Reshaping a nanobody against a Rhodobacterales aryl-sulfate sulfotransferase

The target is a Rhodobacterales protein annotated as an aryl-sulfate sulfotransferase, possibly just one domain of it.

Target sequence: MRPRKRSLILNGHNTSVSLEDLFWEELKNIAKEEELSINQLVAKIDESRNFEKSGLATELREFVLKHHLKKK

Starting nanobody: QLQLVESGGGLVQAGGSLRLSCTASGSVGYGGWFRQGPGKEREFVAYIGWSGRDTYYADSVKGRFTISRDNAKNTLYLQMNSLKSEDTAVYYCAAFLSIRGRLSIVWGKGTRVTVSS

This is the structural model for those sequences.
Amino acid sequence: MRPRKRSLILNGHNTSVSLEDLFWEELKNIAKEEELSINQLVAKIDESRNFEKSGLATELREFVLKHHLKKK
Amino acid sequence: QLQLVESGGGLVQAGGSLRLSCTASGSVGYGGWFRQGPGKEREFVAYIGWSGRDTYYADSVKGRFTISRDNAKNTLYLQMNSLKSEDTAVYYCAAFLSIRGRLSIVWGKGTRVTVSS
Repeated sequence: MRPRKRSLILNGHNTSVSLEDLFWEELKNIAKEEELSINQLVAKIDESRNFEKSGLATELREFVLKHHLKKK
Repeated sequence: QLQLVESGGGLVQAGGSLRLSCTASGSVGYGGWFRQGPGKEREFVAYIGWSGRDTYYADSVKGRFTISRDNAKNTLYLQMNSLKSEDTAVYYCAAFLSIRGRLSIVWGKGTRVTVSS
């Protein structure tokens, strides 16, 4: 399945990210487990990277994959 | 159970090229390549969607590595060009599955790539 545009509100600003359903759904599952909204989880992930502006989608994918690897 | 078998690893000189293959025992939806360097955590390298059109790369390999697939052969490829010593790692093929809305990853055994200076 191809990437789809996902709307987010980060620190009061509208933004978007293109993610495949596979990664987006898992990101939502992780947010639920951590008792965060999707916006809160993404904001935390965005804050923890240096000011690399490009690659939010890449960072989210890598977060999901790293999270999965730690559970193995 | 889906099984993945990598091949094509070996010793290669810096600046050289190497092509990795991953043959699956069945159909692979989303697939990818990861690697684990000495003393490091396993890291994302590239992934590819079902059609072969959706490809994404880690910044460290973008422009040098190309992921592709041949669905008739159930095979994923990683073409690695302009290799550097920091590319030395065990490379793992991965298939990404969604089971009841949750991500599951099937891993290959890995193939070792060593880049000499």

The site is mostly helical, combining nonpolar Leu22, Phe23, Leu65 and Leu69 with polar Glu26, Asn29, Glu33, Arg61 and His68. Loops contribute Met1, Arg2, Pro3 and Glu20. Numbering is sequential along each chain and follows no antibody scheme.

Every structure and outcome here is computed, with nothing measured in a lab. Each mutant is built on and compared with the reference, the best design so far, which changes only when a mutant beats it.

Mutant 1. Binder Leu97 only grazes target Leu22. Suppose we change leucine 97 to valine: would that be an upgrade for binding? Prediction: no, more of a wash. Valine grazes the same residue, so the shorter side chain probably has little to lose.

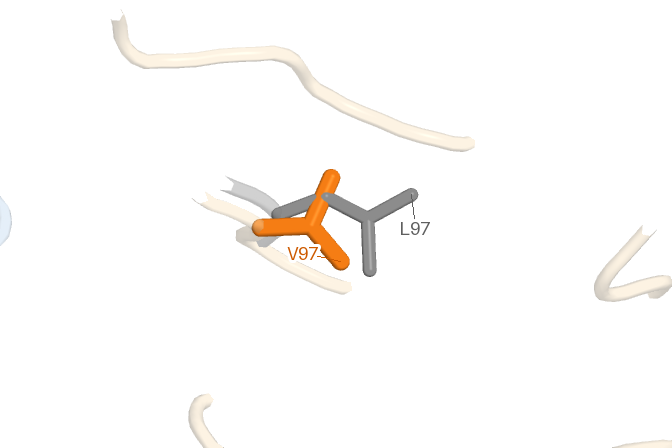
Leucine 97 (gray) to valine (orange), with no target residue, blue in other close-ups, near enough to draw. Here and below, any dashes link polar atoms that lie close in one sampled model; the description keeps to bonds found in a majority of the models.

Mutant 2. Binder Tyr56 rests against target Arg61, and binder Ile105 against target His68. If we change tyrosine 56 to tryptophan and isoleucine 105 to lysine, do we lose affinity? Prediction: yes, affinity falls. The nanobody can no longer be placed reliably. Extra bulk at 56 or new charge at 105 could be responsible.

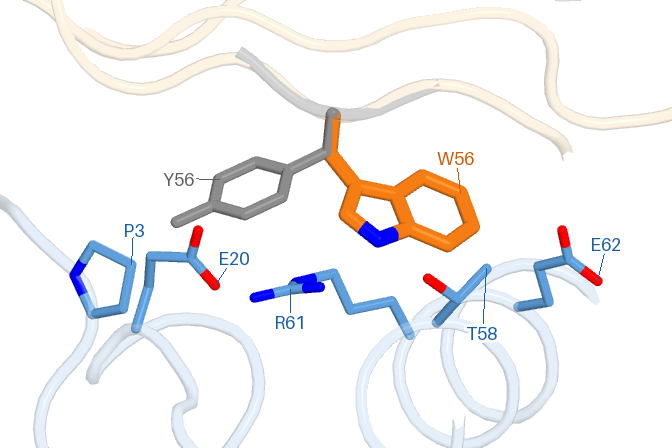
Tyrosine 56 to tryptophan, overlaid on the reference pose, with target Glu20, Arg61 and Glu62.

Mutant 3. Binder Leu103 nestles among target Leu22, Glu26 and His68, with backbone hydrogen bonds to the last two. Is binding impaired by changing leucine 103 to glutamine? Prediction: yes, severely. No dependable binding arrangement emerges. A polar amide probably suits this snug, partly greasy spot poorly.

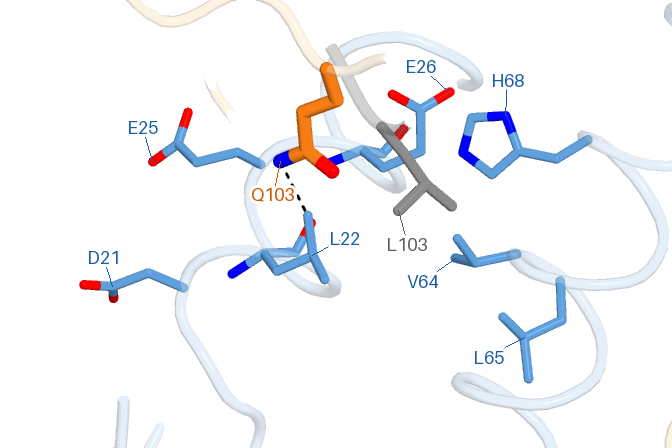
Leucine 103 to glutamine, among target Leu22, Glu26, Leu65 and His68.

Mutant 4. Binder Trp50 has no consistent contact with the target. Would changing tryptophan 50 to serine upgrade binding? Prediction: no, it makes little difference. Serine just brushes target Met1, and the large ring appears dispensable.

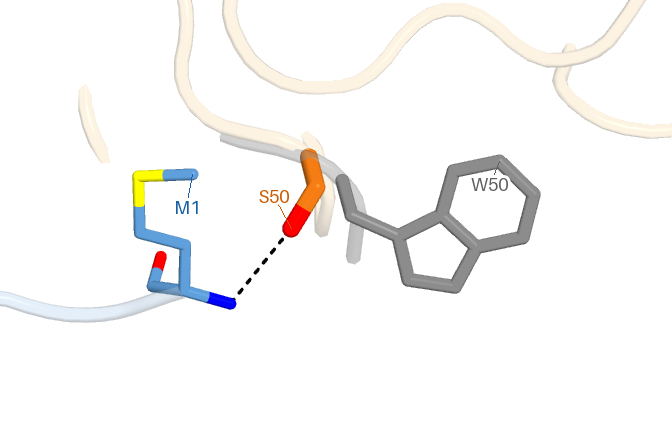
Tryptophan 50 to serine, near target Met1.

Mutant 5. Binder Asp54 skims target Arg2 and Pro3. If we change aspartate 54 to glutamate, do we lose affinity? Prediction: no, affinity is kept. The longer side chain settles against Pro3, while binder Phe44 loses contact with target Glu62. These shifts may cancel, and the reference stays.

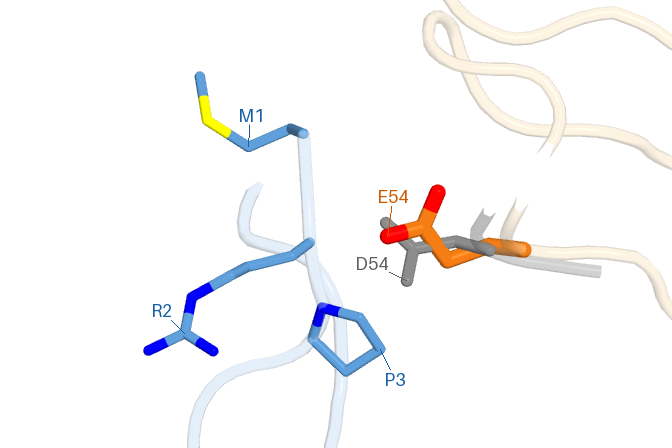
Aspartate 54 to glutamate, beside target Met1, Arg2 and Pro3.

Mutant 6. Binder Ile105 leans on target His68. Is binding impaired by changing isoleucine 105 to threonine? Prediction: yes, impaired. The modelled complex becomes uncertain. Threonine keeps the branched shape but is smaller and more polar, so it likely covers the histidine ring less well.

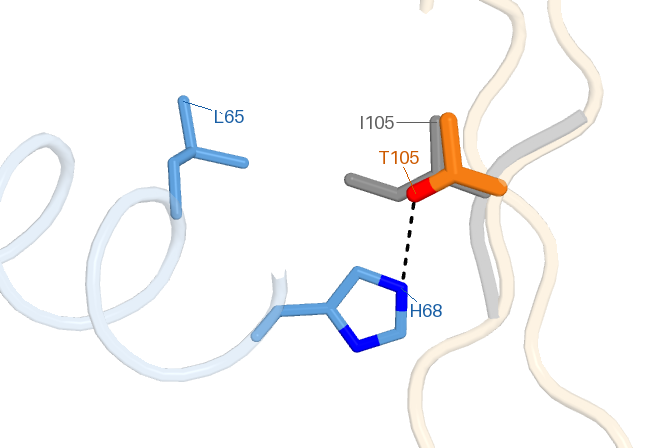
Isoleucine 105 to threonine, with target Leu65 and His68.

Mutant 7. Binder Tyr30 lies against target Met1, Glu20 and Leu22 and hydrogen-bonds to the backbone of Met1 and Arg2. Suppose we change tyrosine 30 to lysine: is that an upgrade for binding? Prediction: no, a downgrade. The new contacts are unclear, but a flexible, charged chain may be a poor substitute for a flat ring, even near a glutamate.

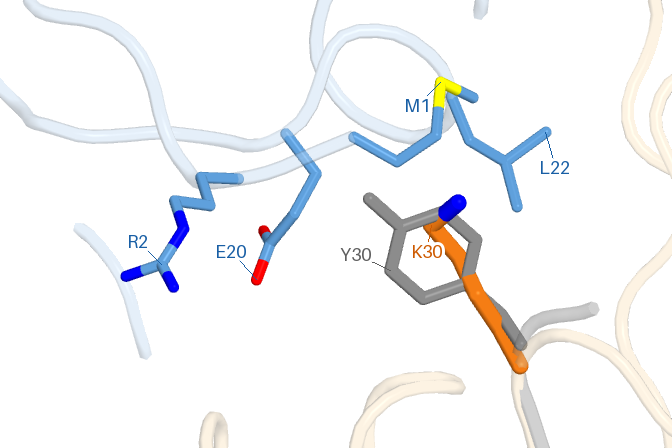
Tyrosine 30 to lysine, with target Met1, Arg2, Glu20 and Leu22.

Mutant 8. If we change the binder's isoleucine 105 to glutamine, where it meets target His68, do we lose affinity? Prediction: yes, it drops. The nanobody's placement is doubtful. Both a short and a long polar side chain now fall short, suggesting that nonpolar surface matters here.

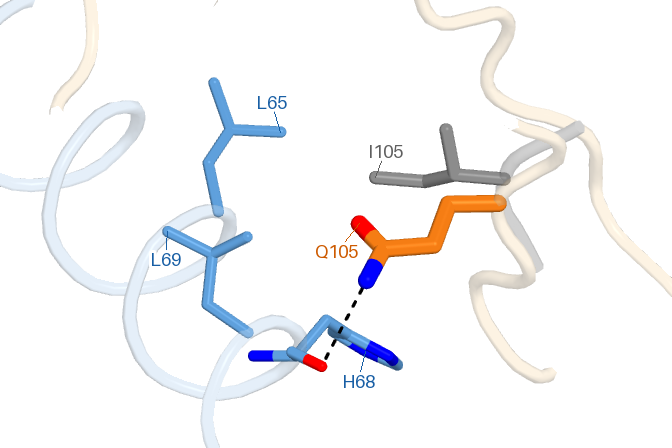
Isoleucine 105 to glutamine, with target Leu65, His68 and Leu69.

Mutant 9. Binder Arg102 forms salt bridges with target Glu26 and Glu33, touches Asn29, and sits near the target's similarly charged Lys71. Is binding impaired by changing arginine 102 to leucine? Prediction: yes, it weakens. No trustworthy complex results. Losing the salt bridges probably outweighs any relief from repulsion.

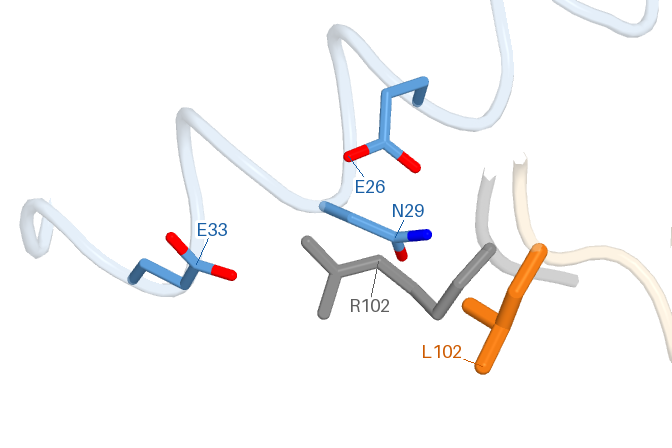
Arginine 102 to leucine, facing target Glu26, Asn29 and Glu33.

Mutant 10. Binder Ser98 makes only glancing contact with target Leu22. Would changing serine 98 to glycine upgrade binding? Prediction: no, a downgrade. The binding geometry becomes uncertain, which so faint a contact does not explain. Glycine might loosen the loop carrying binder Arg102 and Leu103.

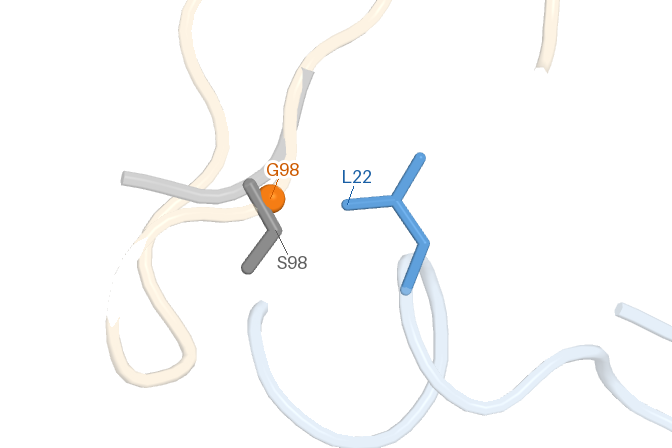
Serine 98 to glycine, near target Leu22.

Mutant 11. Binder Phe96 presses against target Leu22, Phe23 and Leu65. If we change phenylalanine 96 to leucine, do we lose affinity? Prediction: no, we gain it, and this mutant becomes the reference. Leucine keeps only the Leu22 contact, so contacts alone do not explain the gain. A smaller nonpolar side chain may let the surfaces settle together more comfortably.

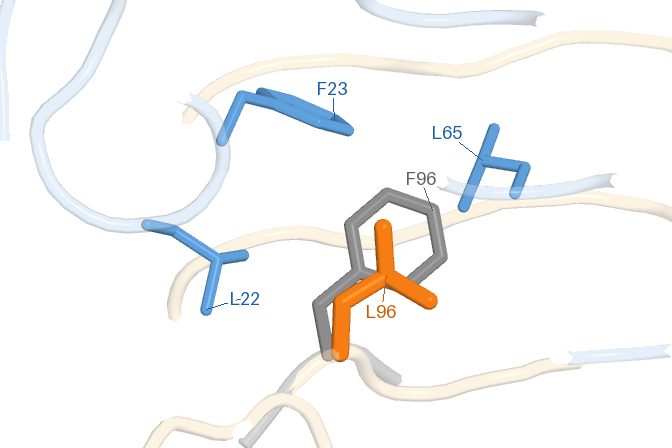
Phenylalanine 96 to leucine, with target Leu22, Phe23 and Leu65.

Mutant 12. Binder Tyr30 contacts target Met1, Glu20 and Leu22, while binder Leu103 contacts target Leu22, Glu26 and His68. Is binding impaired by changing tyrosine 30 to leucine and leucine 103 to arginine? Prediction: yes, badly. The complex is too uncertain to read. Mutant 3 makes losing Leu103 a plausible cause, but neither replacement is tested alone.

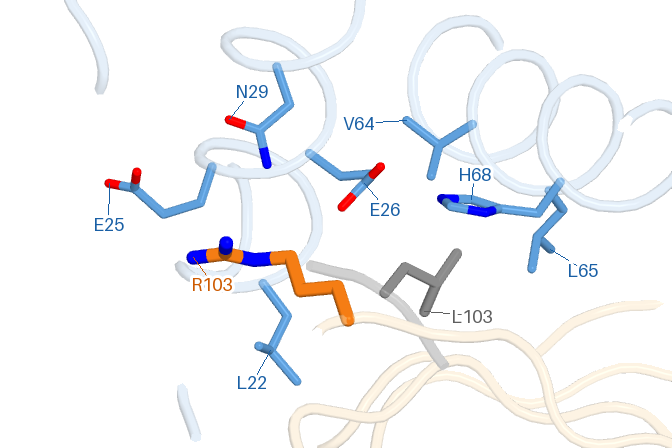
Leucine 103 to arginine, among target Leu22, Glu25, Glu26 and His68.

Mutant 13. In the current reference, binder Trp50 rests on target Met1. Suppose we change tryptophan 50 to serine here: would binding get an upgrade? Prediction: no, a wash. Serine hardly reaches Met1, binder Tyr30 stops lying against it, and binder Tyr47 loses its hydrogen bond to target Glu20. These contacts seem to count for little.

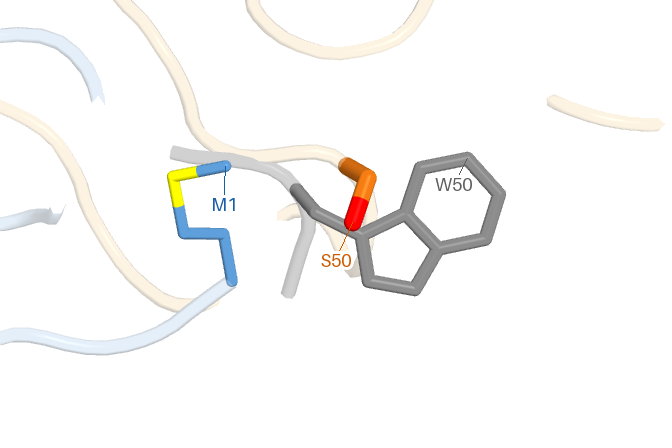
Tryptophan 50 to serine in the Leu96 nanobody, beside target Met1.

Mutant 14. Binder Tyr30 covers target Met1, Glu20 and Leu22 and hydrogen-bonds to the Met1 backbone. If we change tyrosine 30 to glycine, do we lose affinity? Prediction: yes, affinity falls. Glycine makes no lasting contact, and binder Tyr47 loses its bond to Glu20. Binder Leu96 picks up target Phe23, apparently too little to offset the missing ring.

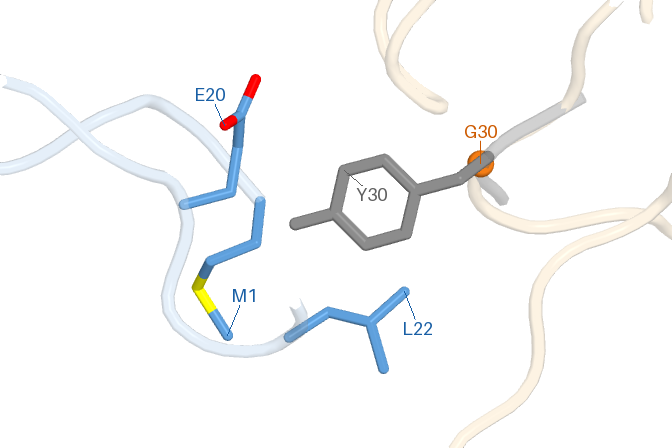
Tyrosine 30 to glycine, with target Met1, Glu20 and Leu22.

Mutant 15. At that same target patch, is binding impaired by changing the binder's tyrosine 30 to histidine? Prediction: not at all; it's enhanced, giving a new reference. Histidine still lies against target Met1, Glu20 and Leu22, although the hydrogen bond to Met1 disappears, as does binder Tyr47's to Glu20. A compact ring may matter more than those bonds.

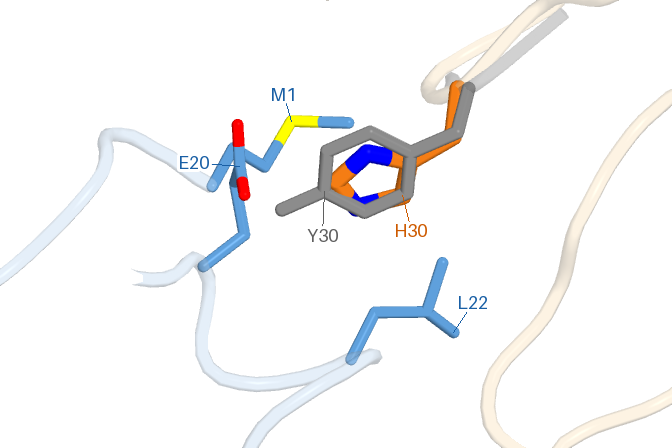
Tyrosine 30 to histidine, with target Met1, Glu20 and Leu22.

Mutant 16. Binder Leu97 and Ser104 lightly brush target Leu22 and His68, respectively. Would changing leucine 97 to methionine and serine 104 to threonine upgrade binding? Prediction: no, a large downgrade. The nanobody finds no convincing position, and such marginal contacts do not explain why. Either replacement might disturb the loop's shape.

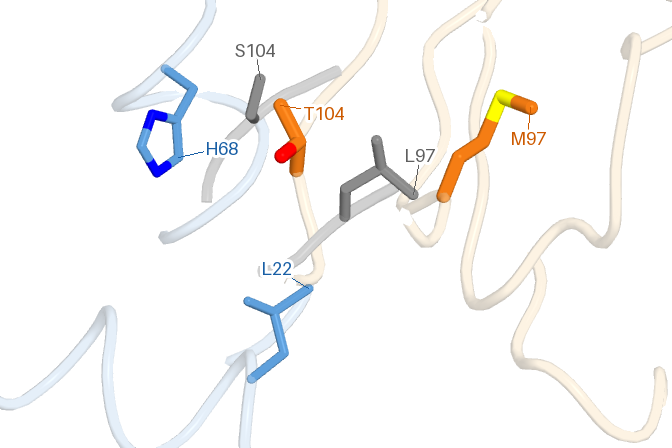
Leucine 97 to methionine and serine 104 to threonine, with target Leu22 and His68.

Mutant 17. Binder His30 sits against target Met1, Glu20 and Leu22. If we change histidine 30 to serine, do we lose affinity? Prediction: yes, it falls sharply. No new contacts can be assigned with confidence. Like glycine, serine is probably too small to span this patch.

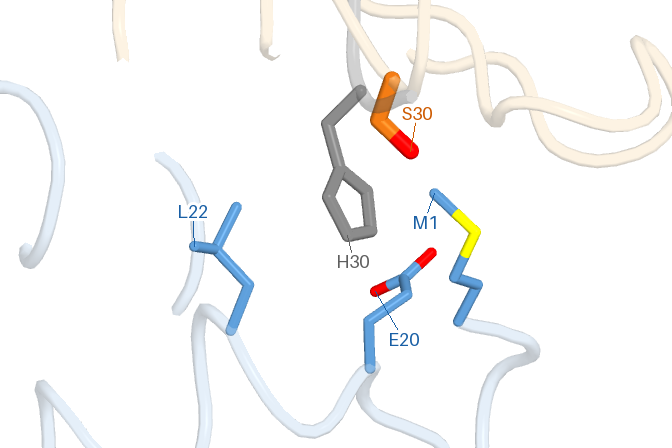
Histidine 30 to serine, overlaid on the reference pose, with target Met1, Glu20 and Leu22.

Mutant 18. Binder Gly29 and Ser98 only graze target Met1 and Leu22, respectively. Is binding impaired by changing glycine 29 to lysine and serine 98 to arginine? Prediction: no, it's enhanced, and both replacements join the reference. Lys29 lies along target Met1, while Arg98 reaches target Leu22 and Glu25. Longer side chains likely extend the interface, and arginine's charge may suit Glu25, but neither replacement can be credited alone.

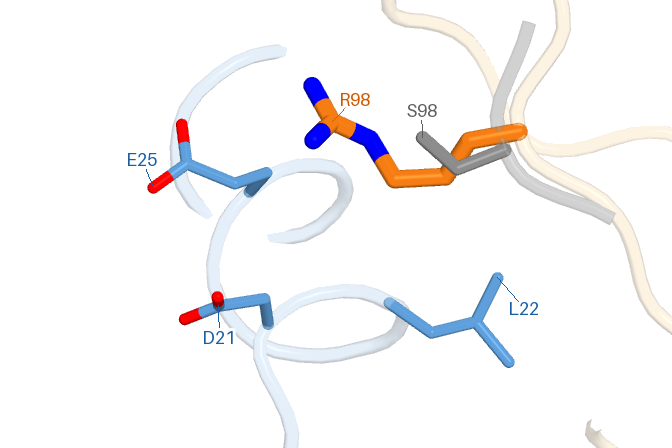
Serine 98 to arginine, with target Asp21, Leu22 and Glu25.

The best design overall is mutant 18, carrying Lys29, His30, Leu96 and Arg98. It is predicted to bind far better than the starting nanobody, with a confidently modelled interface.

Final sequence: QLQLVESGGGLVQAGGSLRLSCTASGSVKHGGWFRQGPGKEREFVAYIGWSGRDTYYADSVKGRFTISRDNAKNTLYLQMNSLKSEDTAVYYCAALLRIRGRLSIVWGKGTRVTVSS

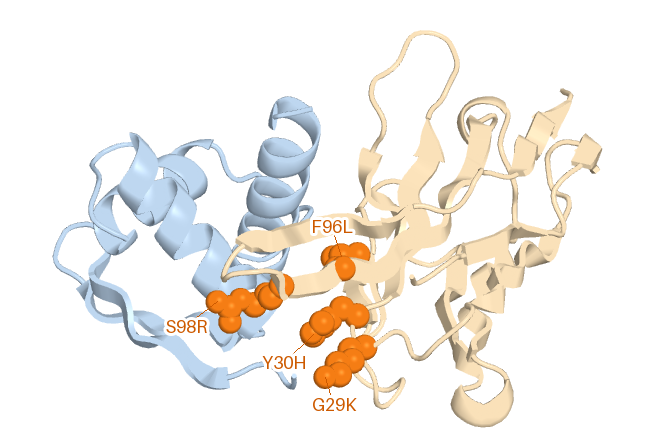
The final complex, with the target pale blue, the binder pale orange and side chains that differ from the start as orange spheres.

What does this target want from a binder? The predictions favor a nonpolar center: binder Leu96 against target Leu22 and Phe23, binder Leu103 between target Leu22 and His68, and binder Ile105 on His68. Binder Phe34, Phe44 and Trp107 cover target Leu65 and Leu69, though no mutant tests them.

Around that center, the predictions favor arginine at binder position 102 for target Glu26 and Glu33, and a ring at binder position 30, preferably histidine, for target Met1 and Leu22. Binder Lys29 and Arg98 help as a pair, while positions 50 and 54 tolerate the replacements tried.

They argue against polar side chains at binder positions 103 and 105, leucine at 102, lysine or tiny residues at 30, glycine at 98, and combining methionine at 97 with threonine at 104.